A nanobody against the bacterial Pathogenicity locus protein

The site on the bacterial Pathogenicity locus protein poses a problem of mixed chemistry. Acidic and basic side chains lie among leucines and aromatic rings, spread over helices and loops. A binder has to cover the nonpolar patches while giving partners to the polar groups from which it displaces water.

The target sequence, which may be one domain of the protein, is: MKTNYSKPQVIKNLKVIPGVGDKTAGDLWTLGIRQVSDLQGKDPELLYHRLCHEAGYQIDRCMLYVLRCAVYYASNPVHDPNLLKWWNWKDHSDQAKPK

The starting design is a nanobody (VHH) of 126 residues: EVQLVESGGGLVQPGGSLRLSCAASGRTSSINIMAWFRQAPGQEREFVAGISWSGGSTLYADSVRGRFTNSRDNSKNTLYLQMNSLRAEDTAVYYCAAGYGSSLKLAGLIGAYSYWGQGTLVTVSS

Predicted starting complex, target first:
């Protein structure tokens, strides 16, 4: 029944995810995400790379951290408050990761 | 996807030692943290030891600090848990877990891990 929701309503519904504002919810719409449960079990690295491909440029790496948090949010019925903080999903400082 | 396979469990007397292995394969480049958890019969899984995959930084549960050592094989995607001075309360199924990049200070949270092995049984008994 997810096809019953308009884009504005989908964006509003996706904004329940920590770290997801209007822009990020729009990006999720572009990926075909129509509800929170569509993120369950997804690989956030693959979602990030697909966003970069669709955009035609490399999006700031903070988007990957938000996507990691979003997949956690969608994949678990009960949440630890510390894992709802998207900045806690950063790469470890001793790894060389592109930004 | 990442696959984790534990080995090295077995029967050991109190005071003895075992070394557990966790072989990781698949898309391991996205993994930033790994850990060992254990589950005794009738109990919830509990954190044992965590390690940042890239840096070798470690965190231990208080109950195992000074007795257990987490380490990595530089040439393989393999995590080890050296368990010394084993006690009856260490009896459990030991699970290897891997996650995307949560902070090591959060290594004790089960939700931080997306991939889990099938477990290896450790029995400490006379």
């Amino acid at each position: 029944m997810k096809t019953n929701y308009s884009k504005p309503q989908v964006i509003k519904n996706l904004k329940v995810i920590p770290g997801v504002g209007d822009k990020t919810a729009g990006d999720l719409w572009t990926l075909g995400i129509r509800q929170v449960s569509d993120l369950q079990g997804k690989d956030p690295e693959l979602l990030y790379h697909r966003l970069c491909h669709e955009a035609g440029y490399q999006i700031d790496r903070c988007m990957l951290y938000v996507l990691r948090c979003a997949v956690y949010y969608a994949s678990n019925p009960v949440h630890d408050p510390n894992l709802l903080k998207w900045w806690n999903w950063k790469d470890h400082s001793d790894q060389a990761k592109p930004k | 996807e990442v696959q984790l396979v534990e080995s090295g469990g077995g029967l050991v007397q109190p005071g003895g030692s075992l070394r557990l292995s966790c072989a990781a394969s698949g898309r391991t480049s996205s993994i930033n943290i790994m850990a060992w958890f254990r589950q005794a019969p009738g109990q919830e899984r509990e954190f044992v030891a965590g390690i940042s995959w890239s840096g070798g930084s470690t965190l231990y549960a208080d109950s195992v600090r000074g007795r257990f050592t987490n380490s990595r094989d530089n040439s393989k995607n393999t995590l080890y848990l050296q368990m010394n001075s084993l006690r009856a309360e260490d009896t459990a199924v030991y699970y290897c877990a891997a996650g995307y990049g949560s902070s090591l200070k959060l290594a004790g949270l089960i939700g931080a891990y997306s991939y889990w092995g099938q477990g290896t049984l450790v029995t400490v008994s006379s």

Residues are numbered sequentially along each chain, without an antibody numbering scheme. All structures and outcomes here are model predictions, and none comes from an experiment.

At the start, the binder's CDR1 forms a salt bridge from Arg27 to target Asp43, and its Asn32 lies against target His92. In CDR2, Ser52 also touches His92, and Ser54 hydrogen-bonds to target Asp94. CDR3 sets Tyr100 against target Pro44 and Arg68, Leu106 against Asn82 and Asn88, and Leu109 against Asp80 and Leu83. Each variant makes one change to the binder and is compared with the running best, initially this design.

Gly111Gln, in CDR3, underperforms in silico. The glycine only grazes target Tyr72, Leu83 and Trp89, whereas the glutamine rests against Tyr72 and hydrogen-bonds to it and to the backbone of Val78. The added contacts do not explain the result, though confining a flexible polar side chain may cost more than they return. Gly111 stays.

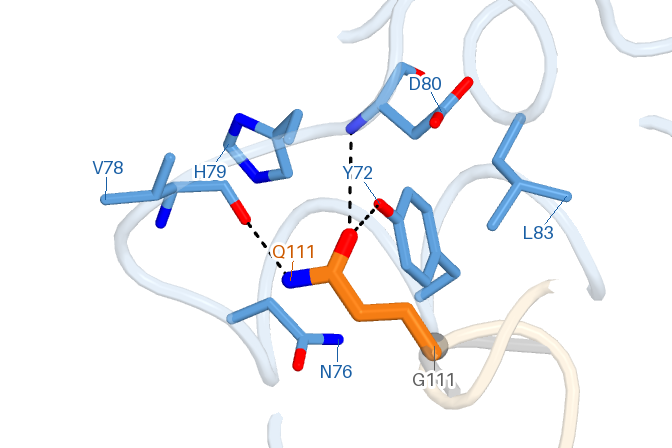
Gly111Gln near target Tyr72, Val78 and Leu83, with the old side chain in gray, the new one in orange and target residues in blue. Dashes in these pictures mark polar contacts in a single prediction; the text goes by what most predictions agree on, which may be fewer bonds.

With Ser54His, in CDR2, predicted binding is essentially unchanged. The serine hydroxyl hydrogen-bonds to target Asp94, while the histidine finds no lasting partner. That bond therefore seems to contribute little, perhaps because water can take its place. The change is not kept.

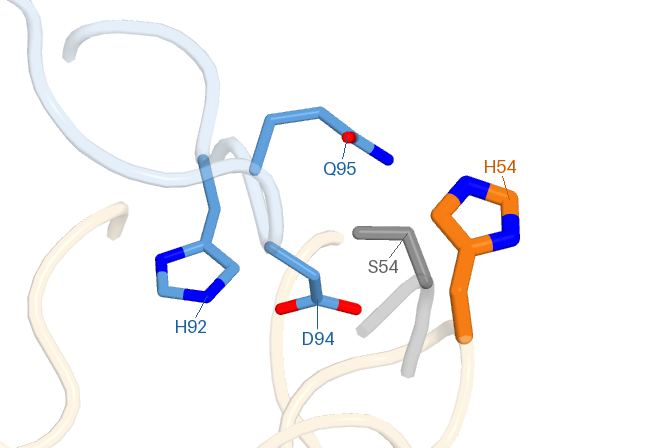
Ser54His beside target His92, Asp94 and Gln95.

Ser102Gly, in CDR3, outperforms the starting design in silico by a wide margin. The serine makes only glancing contact with target Asn88, Trp89 and His92. With glycine, the binder's backbone hydrogen-bonds directly to the backbone of target Lys90, and binder Leu104 settles against His92. Glycine can adopt backbone angles that are difficult for other residues, which probably lets the loop fit this stretch more closely. This variant becomes the running best.

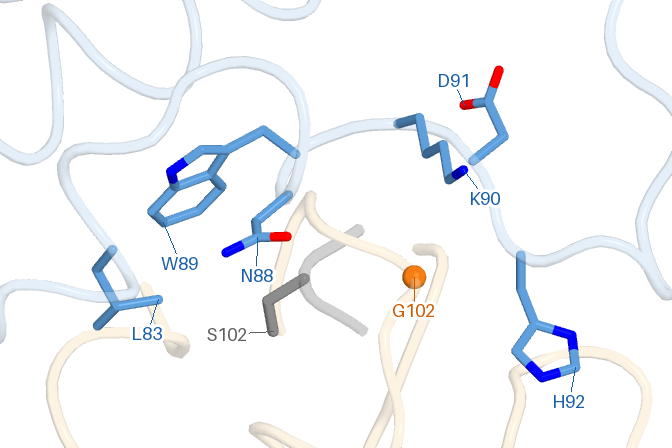
Ser102Gly with target Asn88, Trp89, Lys90 and His92.

Ser52Arg, in CDR2, is expected to reduce affinity sharply. The serine sits against target His92, and the arginine instead hydrogen-bonds to that residue's backbone. Meanwhile CDR3 loses both the bond from Gly102 to target Lys90 and the contact of Leu104 with His92. Despite the acidic residues nearby, arginine forms no salt bridge, and its bulk may disturb the fit around the histidine. Ser52 is retained.

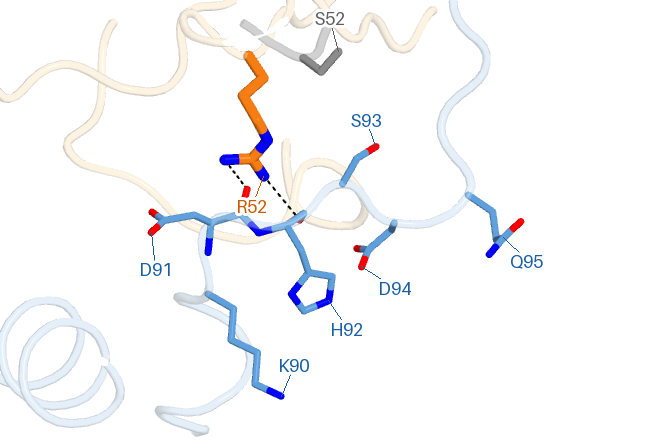
Ser52Arg with target Asp91, His92 and Asp94.

Tyr100Ala, in CDR3, ranks far lower than the running best. The tyrosine spans target Pro44 and Arg68, but alanine reaches only Arg68. An aromatic ring is a good partner for both a proline ring and the long side chain of arginine, and losing that broad contact is the likely cost. The tyrosine stays.

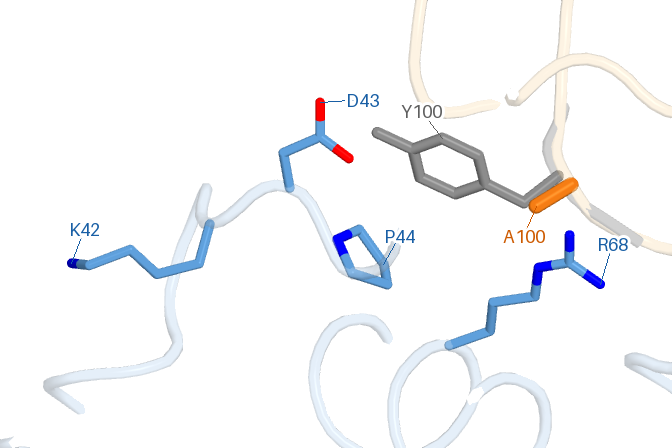
Tyr100Ala opposite target Pro44 and Arg68.

Predicted binding is reduced by Asn32Thr, in CDR1. In the running best, the asparagine lies against target Asp91 and hydrogen-bonds to it and to the backbone of His92. Threonine offers only a bond from its own backbone to His92. Elsewhere, binder Ser30 gains a bond to target Asp43, Tyr100 meets Trp89, and the Gly101 backbone bonds to His92, but the Gly102 bond to Lys90 and the Leu104 contact with His92 disappear. The shorter, branched side chain seems a poor substitute for the amide, and it is not adopted.

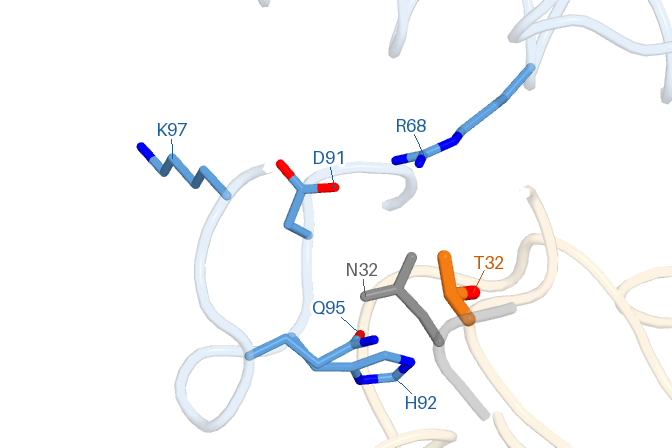
Asn32Thr near target Arg68, Asp91 and His92.

Gly102Leu ranks lower than the running best. The backbone at this CDR3 position gives up its bond to target Lys90 and bonds to His92 instead. Binder Ser30 gains a bond to target Asp43, Ser103 pairs backbones with Asn88, and Ala112 touches Leu83. These additions suggest a loop that has shifted to accommodate the leucine, at a net cost. Gly102 remains.

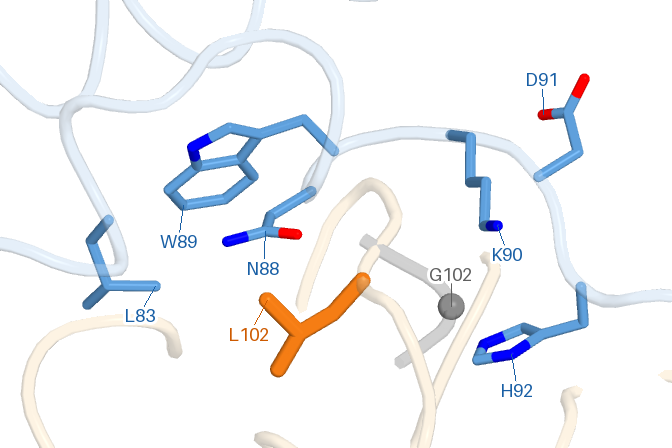
Gly102Leu with target Asn88, Trp89, Lys90 and His92.

Asn32Asp is expected to reduce affinity. Aspartate has nearly the same shape as asparagine, still bonds to the backbone of target His92, and adds a bond to Gln95. However, it replaces the hydrogen bond to target Asp91 with a close approach between negative charges. Repulsion is a plausible cause, and the neutral amide is kept.

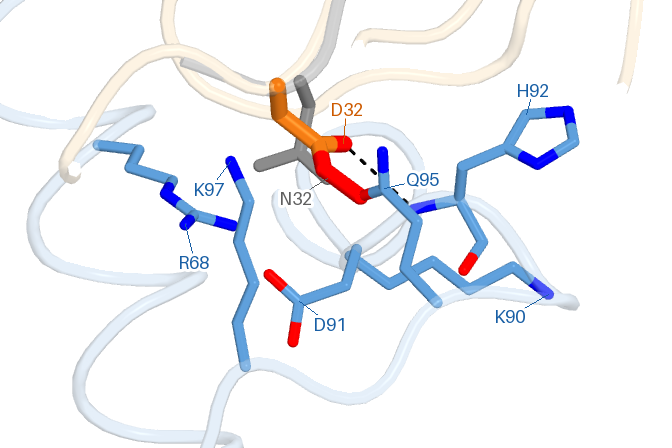
Asn32Asp with target Asp91, His92 and Gln95.

Gly101Phe, in CDR3, underperforms in silico. Where glycine just brushes target Trp89 and Lys90, the phenyl ring lies against Trp89. Binder Tyr100 also reaches Trp89, Asn32 meets His92, and Gly102 gains a backbone bond with Asn88, while Leu104 comes away from His92. Aromatic contact is usually favorable, so the loop may be paying to make room for the ring. The change is dropped.

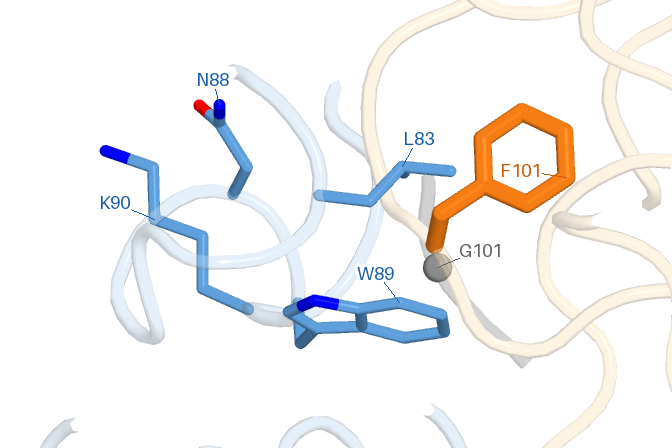
Gly101Phe beside target Asn88, Trp89 and Lys90.

Asn32Met also ranks lower. Methionine loses the asparagine's hydrogen bonds to target Asp91 and His92 and only skims Arg61, Arg68 and Asp91. Binder Ser57 picks up a hydrogen bond and close contact with His92, evidently without making up the difference. A nonpolar side chain seems ill suited to these charged surroundings, and Asn32 stays.

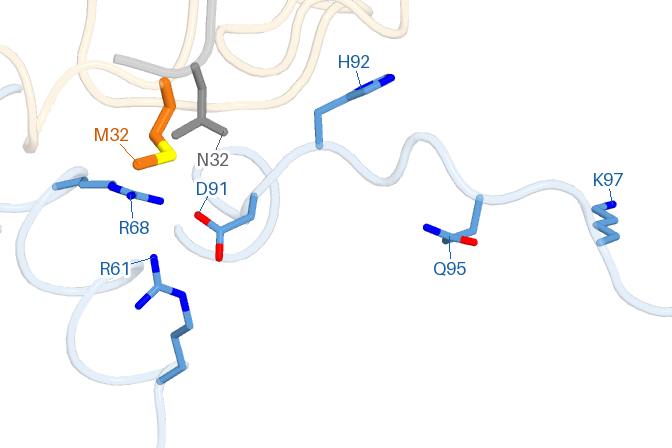
Asn32Met among target Arg61, Arg68, Asp91 and His92.

Gly101Ala ranks about level with the running best. Alanine lightly touches target Asn88 and Trp89, much as glycine does Trp89 and Lys90. Binder Asn32 gains a bond to the Lys90 backbone and contact with His92, and Tyr100 reaches Trp89. In exchange, Arg27 leaves target Leu46, Gly102 loses its bond to Lys90, and Leu104 leaves His92. Those CDR3 contacts can apparently be traded for others, so they alone cannot account for the ranking. The running best keeps Gly101.

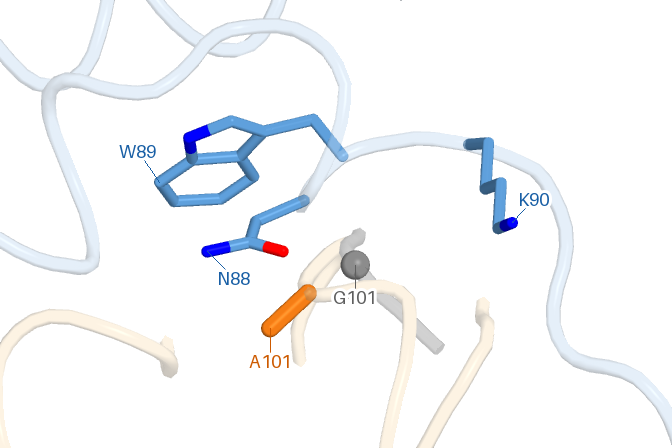
Gly101Ala next to target Asn88, Trp89 and Lys90.

With Tyr100Gln, predicted binding is reduced. Glutamine keeps the tyrosine's contact with target Pro44 and adds a hydrogen bond to Asp43, but trades the close fit against Arg68 for a bond from its own backbone. It gives up less than alanine does, which fits a position that rewards covering both Pro44 and Arg68. Tyr100 is retained.

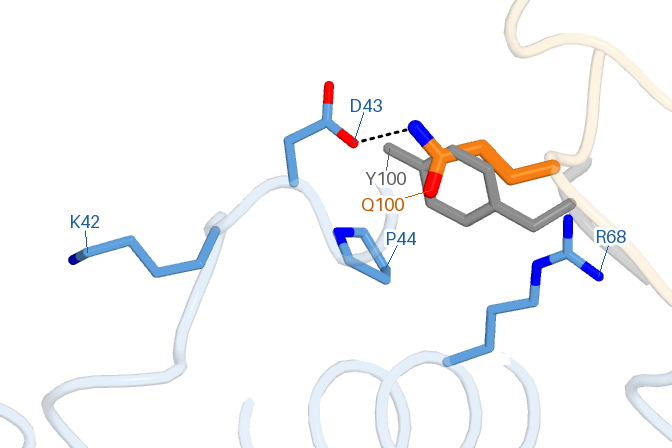
Tyr100Gln with target Asp43, Pro44 and Arg68.

Gly102Thr underperforms the running best in silico. Threonine leans against target Trp89 and, as with leucine, the backbone bonds to His92 in place of Lys90. Binder Asn32 also gains contact and a backbone bond with target Gln95. A side chain here again appears to keep the loop from its preferred fit, so glycine stays.

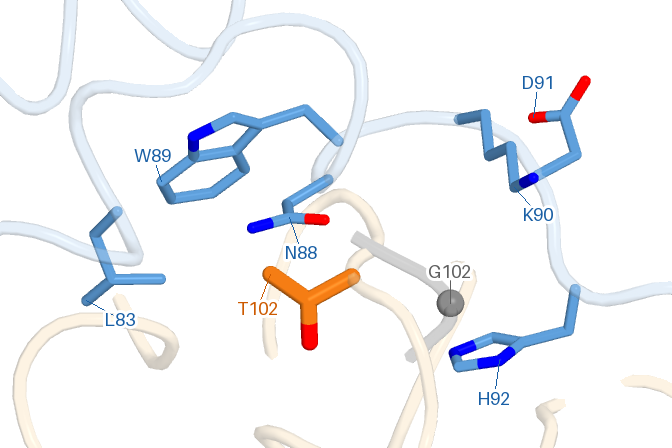
Gly102Thr with target Trp89, Lys90 and His92.

Ser103Asn, in CDR3, is expected to enhance affinity. The serine hardly reaches target Asn88, whereas the longer asparagine hydrogen-bonds to it. Amides can both donate and accept hydrogen bonds, making them natural partners for each other. With no other contact gained or lost, this bond is the likely source of the improvement. The variant, carrying Ser102Gly + Ser103Asn, becomes the running best.

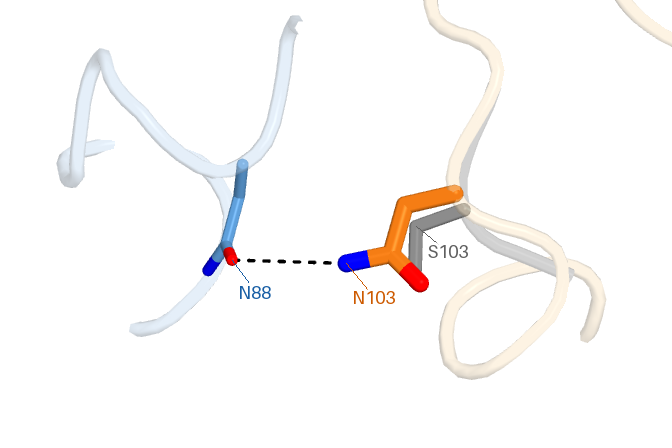
Ser103Asn facing target Asn88.

Asn32Thr, now made alongside Asn103, ranks far lower. The asparagine at position 32 rests against target Asp91 and bonds to the His92 backbone, while threonine merely grazes Arg68. Binder Ser30 gains a bond to target Asp43 and Asn103 pairs backbones with Asn88, but Gly102 loses its bond to Lys90. Here threonine lacks even its earlier hold on His92, which may explain the larger penalty. Asn32 is kept.

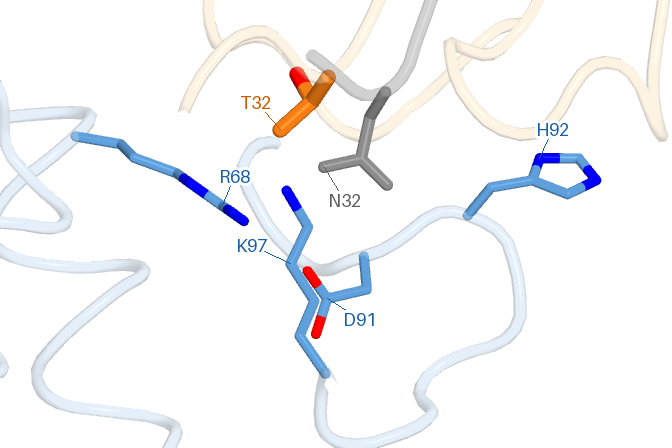
Asn32Thr with target Arg68, Asp91 and His92.

Leu109Ser, in CDR3, greatly reduces predicted binding. Leucine covers target Asp80 and Leu83, while serine hydrogen-bonds to Asp80 and leaves Leu83 to binder Leu106. Neither the new bond nor the neighboring leucine appears to replace the lost nonpolar burial. Leu109 remains.

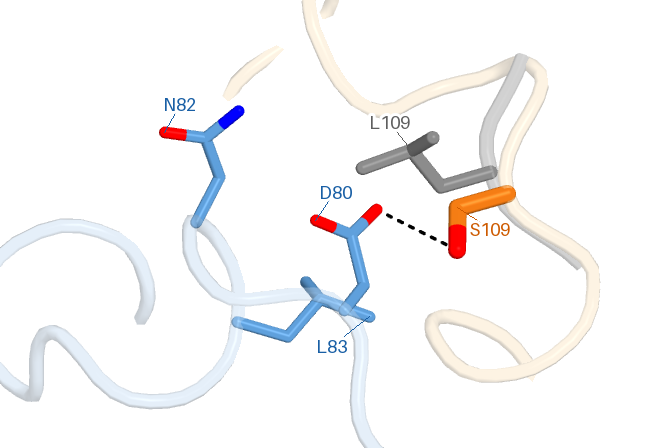
Leu109Ser beside target Asp80, Asn82 and Leu83.

Gly56Ser, in CDR2, leaves predicted binding about the same. The glycine scarcely contacts target Asp94, and the serine hydrogen-bonds to it, while binder Asn32 loses its close contact with Asp91. As at position 54, a bond to Asp94 seems to count for little, although the loss at Asp91 could mask a gain. The change is not carried forward.

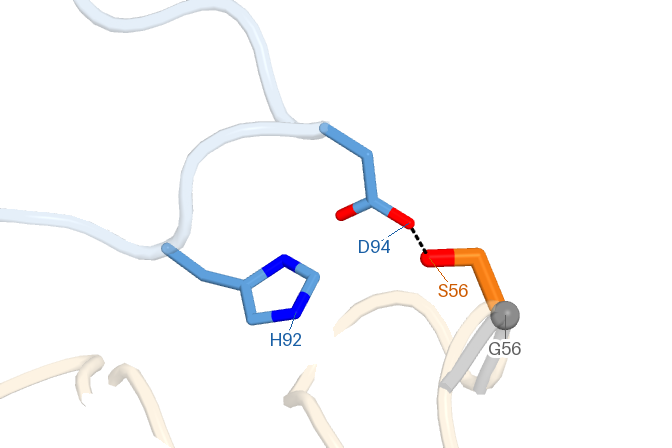
Gly56Ser near target His92 and Asp94.

Gly102Ser, which restores the original residue, underperforms in silico by a large margin. The glycine backbone bonds to both target Lys90 and His92, and serine keeps only the His92 bond. Binder Asn32 also draws away from Asp91, and Leu104 from His92. Glycine thus keeps its advantage with Asn103 present. Since serine fares no better than the bulkier leucine and threonine, backbone freedom is a likelier explanation than size alone. Gly102 stays.

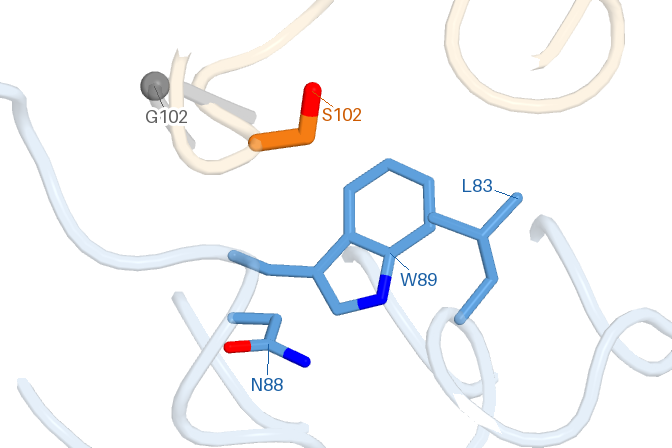
Gly102Ser with target Leu83, Asn88 and Trp89, the old binder laid onto the new pose.

The best design overall is Ser102Gly + Ser103Asn. It ranks far higher than the start, and its interface is predicted with moderate confidence.

Its sequence is: EVQLVESGGGLVQPGGSLRLSCAASGRTSSINIMAWFRQAPGQEREFVAGISWSGGSTLYADSVRGRFTNSRDNSKNTLYLQMNSLRAEDTAVYYCAAGYGGNLKLAGLIGAYSYWGQGTLVTVSS

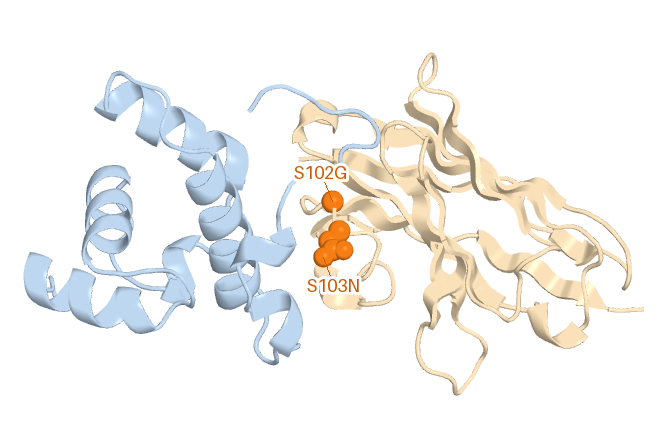
The whole final complex, with the target in pale blue, the binder in pale orange and the side chains that differ from the start as orange spheres.

The predictions favor a binder whose CDR3 follows the target closely from Asn88 to His92. That calls for glycine at binder position 102, whose backbone bonds to Lys90 and His92, and asparagine at 103 to meet Asn88. On either side, they favor an aromatic ring at 100 across target Pro44 and Arg68, and a nonpolar leucine at 109 over Leu83. Position 32 does best with the neutral amide of asparagine beside target Asp91 and His92, and position 52 with a small serine against His92. Binder Arg27, Leu104 and Leu106 also contact the target in the final model, but no variant tests them directly.

The predictions argue against a side chain at 102, a large residue at 52, 101 or 111, and a negative charge next to target Asp91. They also disfavor exchanging the broad contacts at 100 and 109 for hydrogen bonds. Alanine at 101 is tolerated, and bonds from 54 or 56 to target Asp94 appear optional. On this surface, the models favor keeping the nonpolar contacts and the fit of the loop, and adding a polar partner where it reaches the target without disturbing either.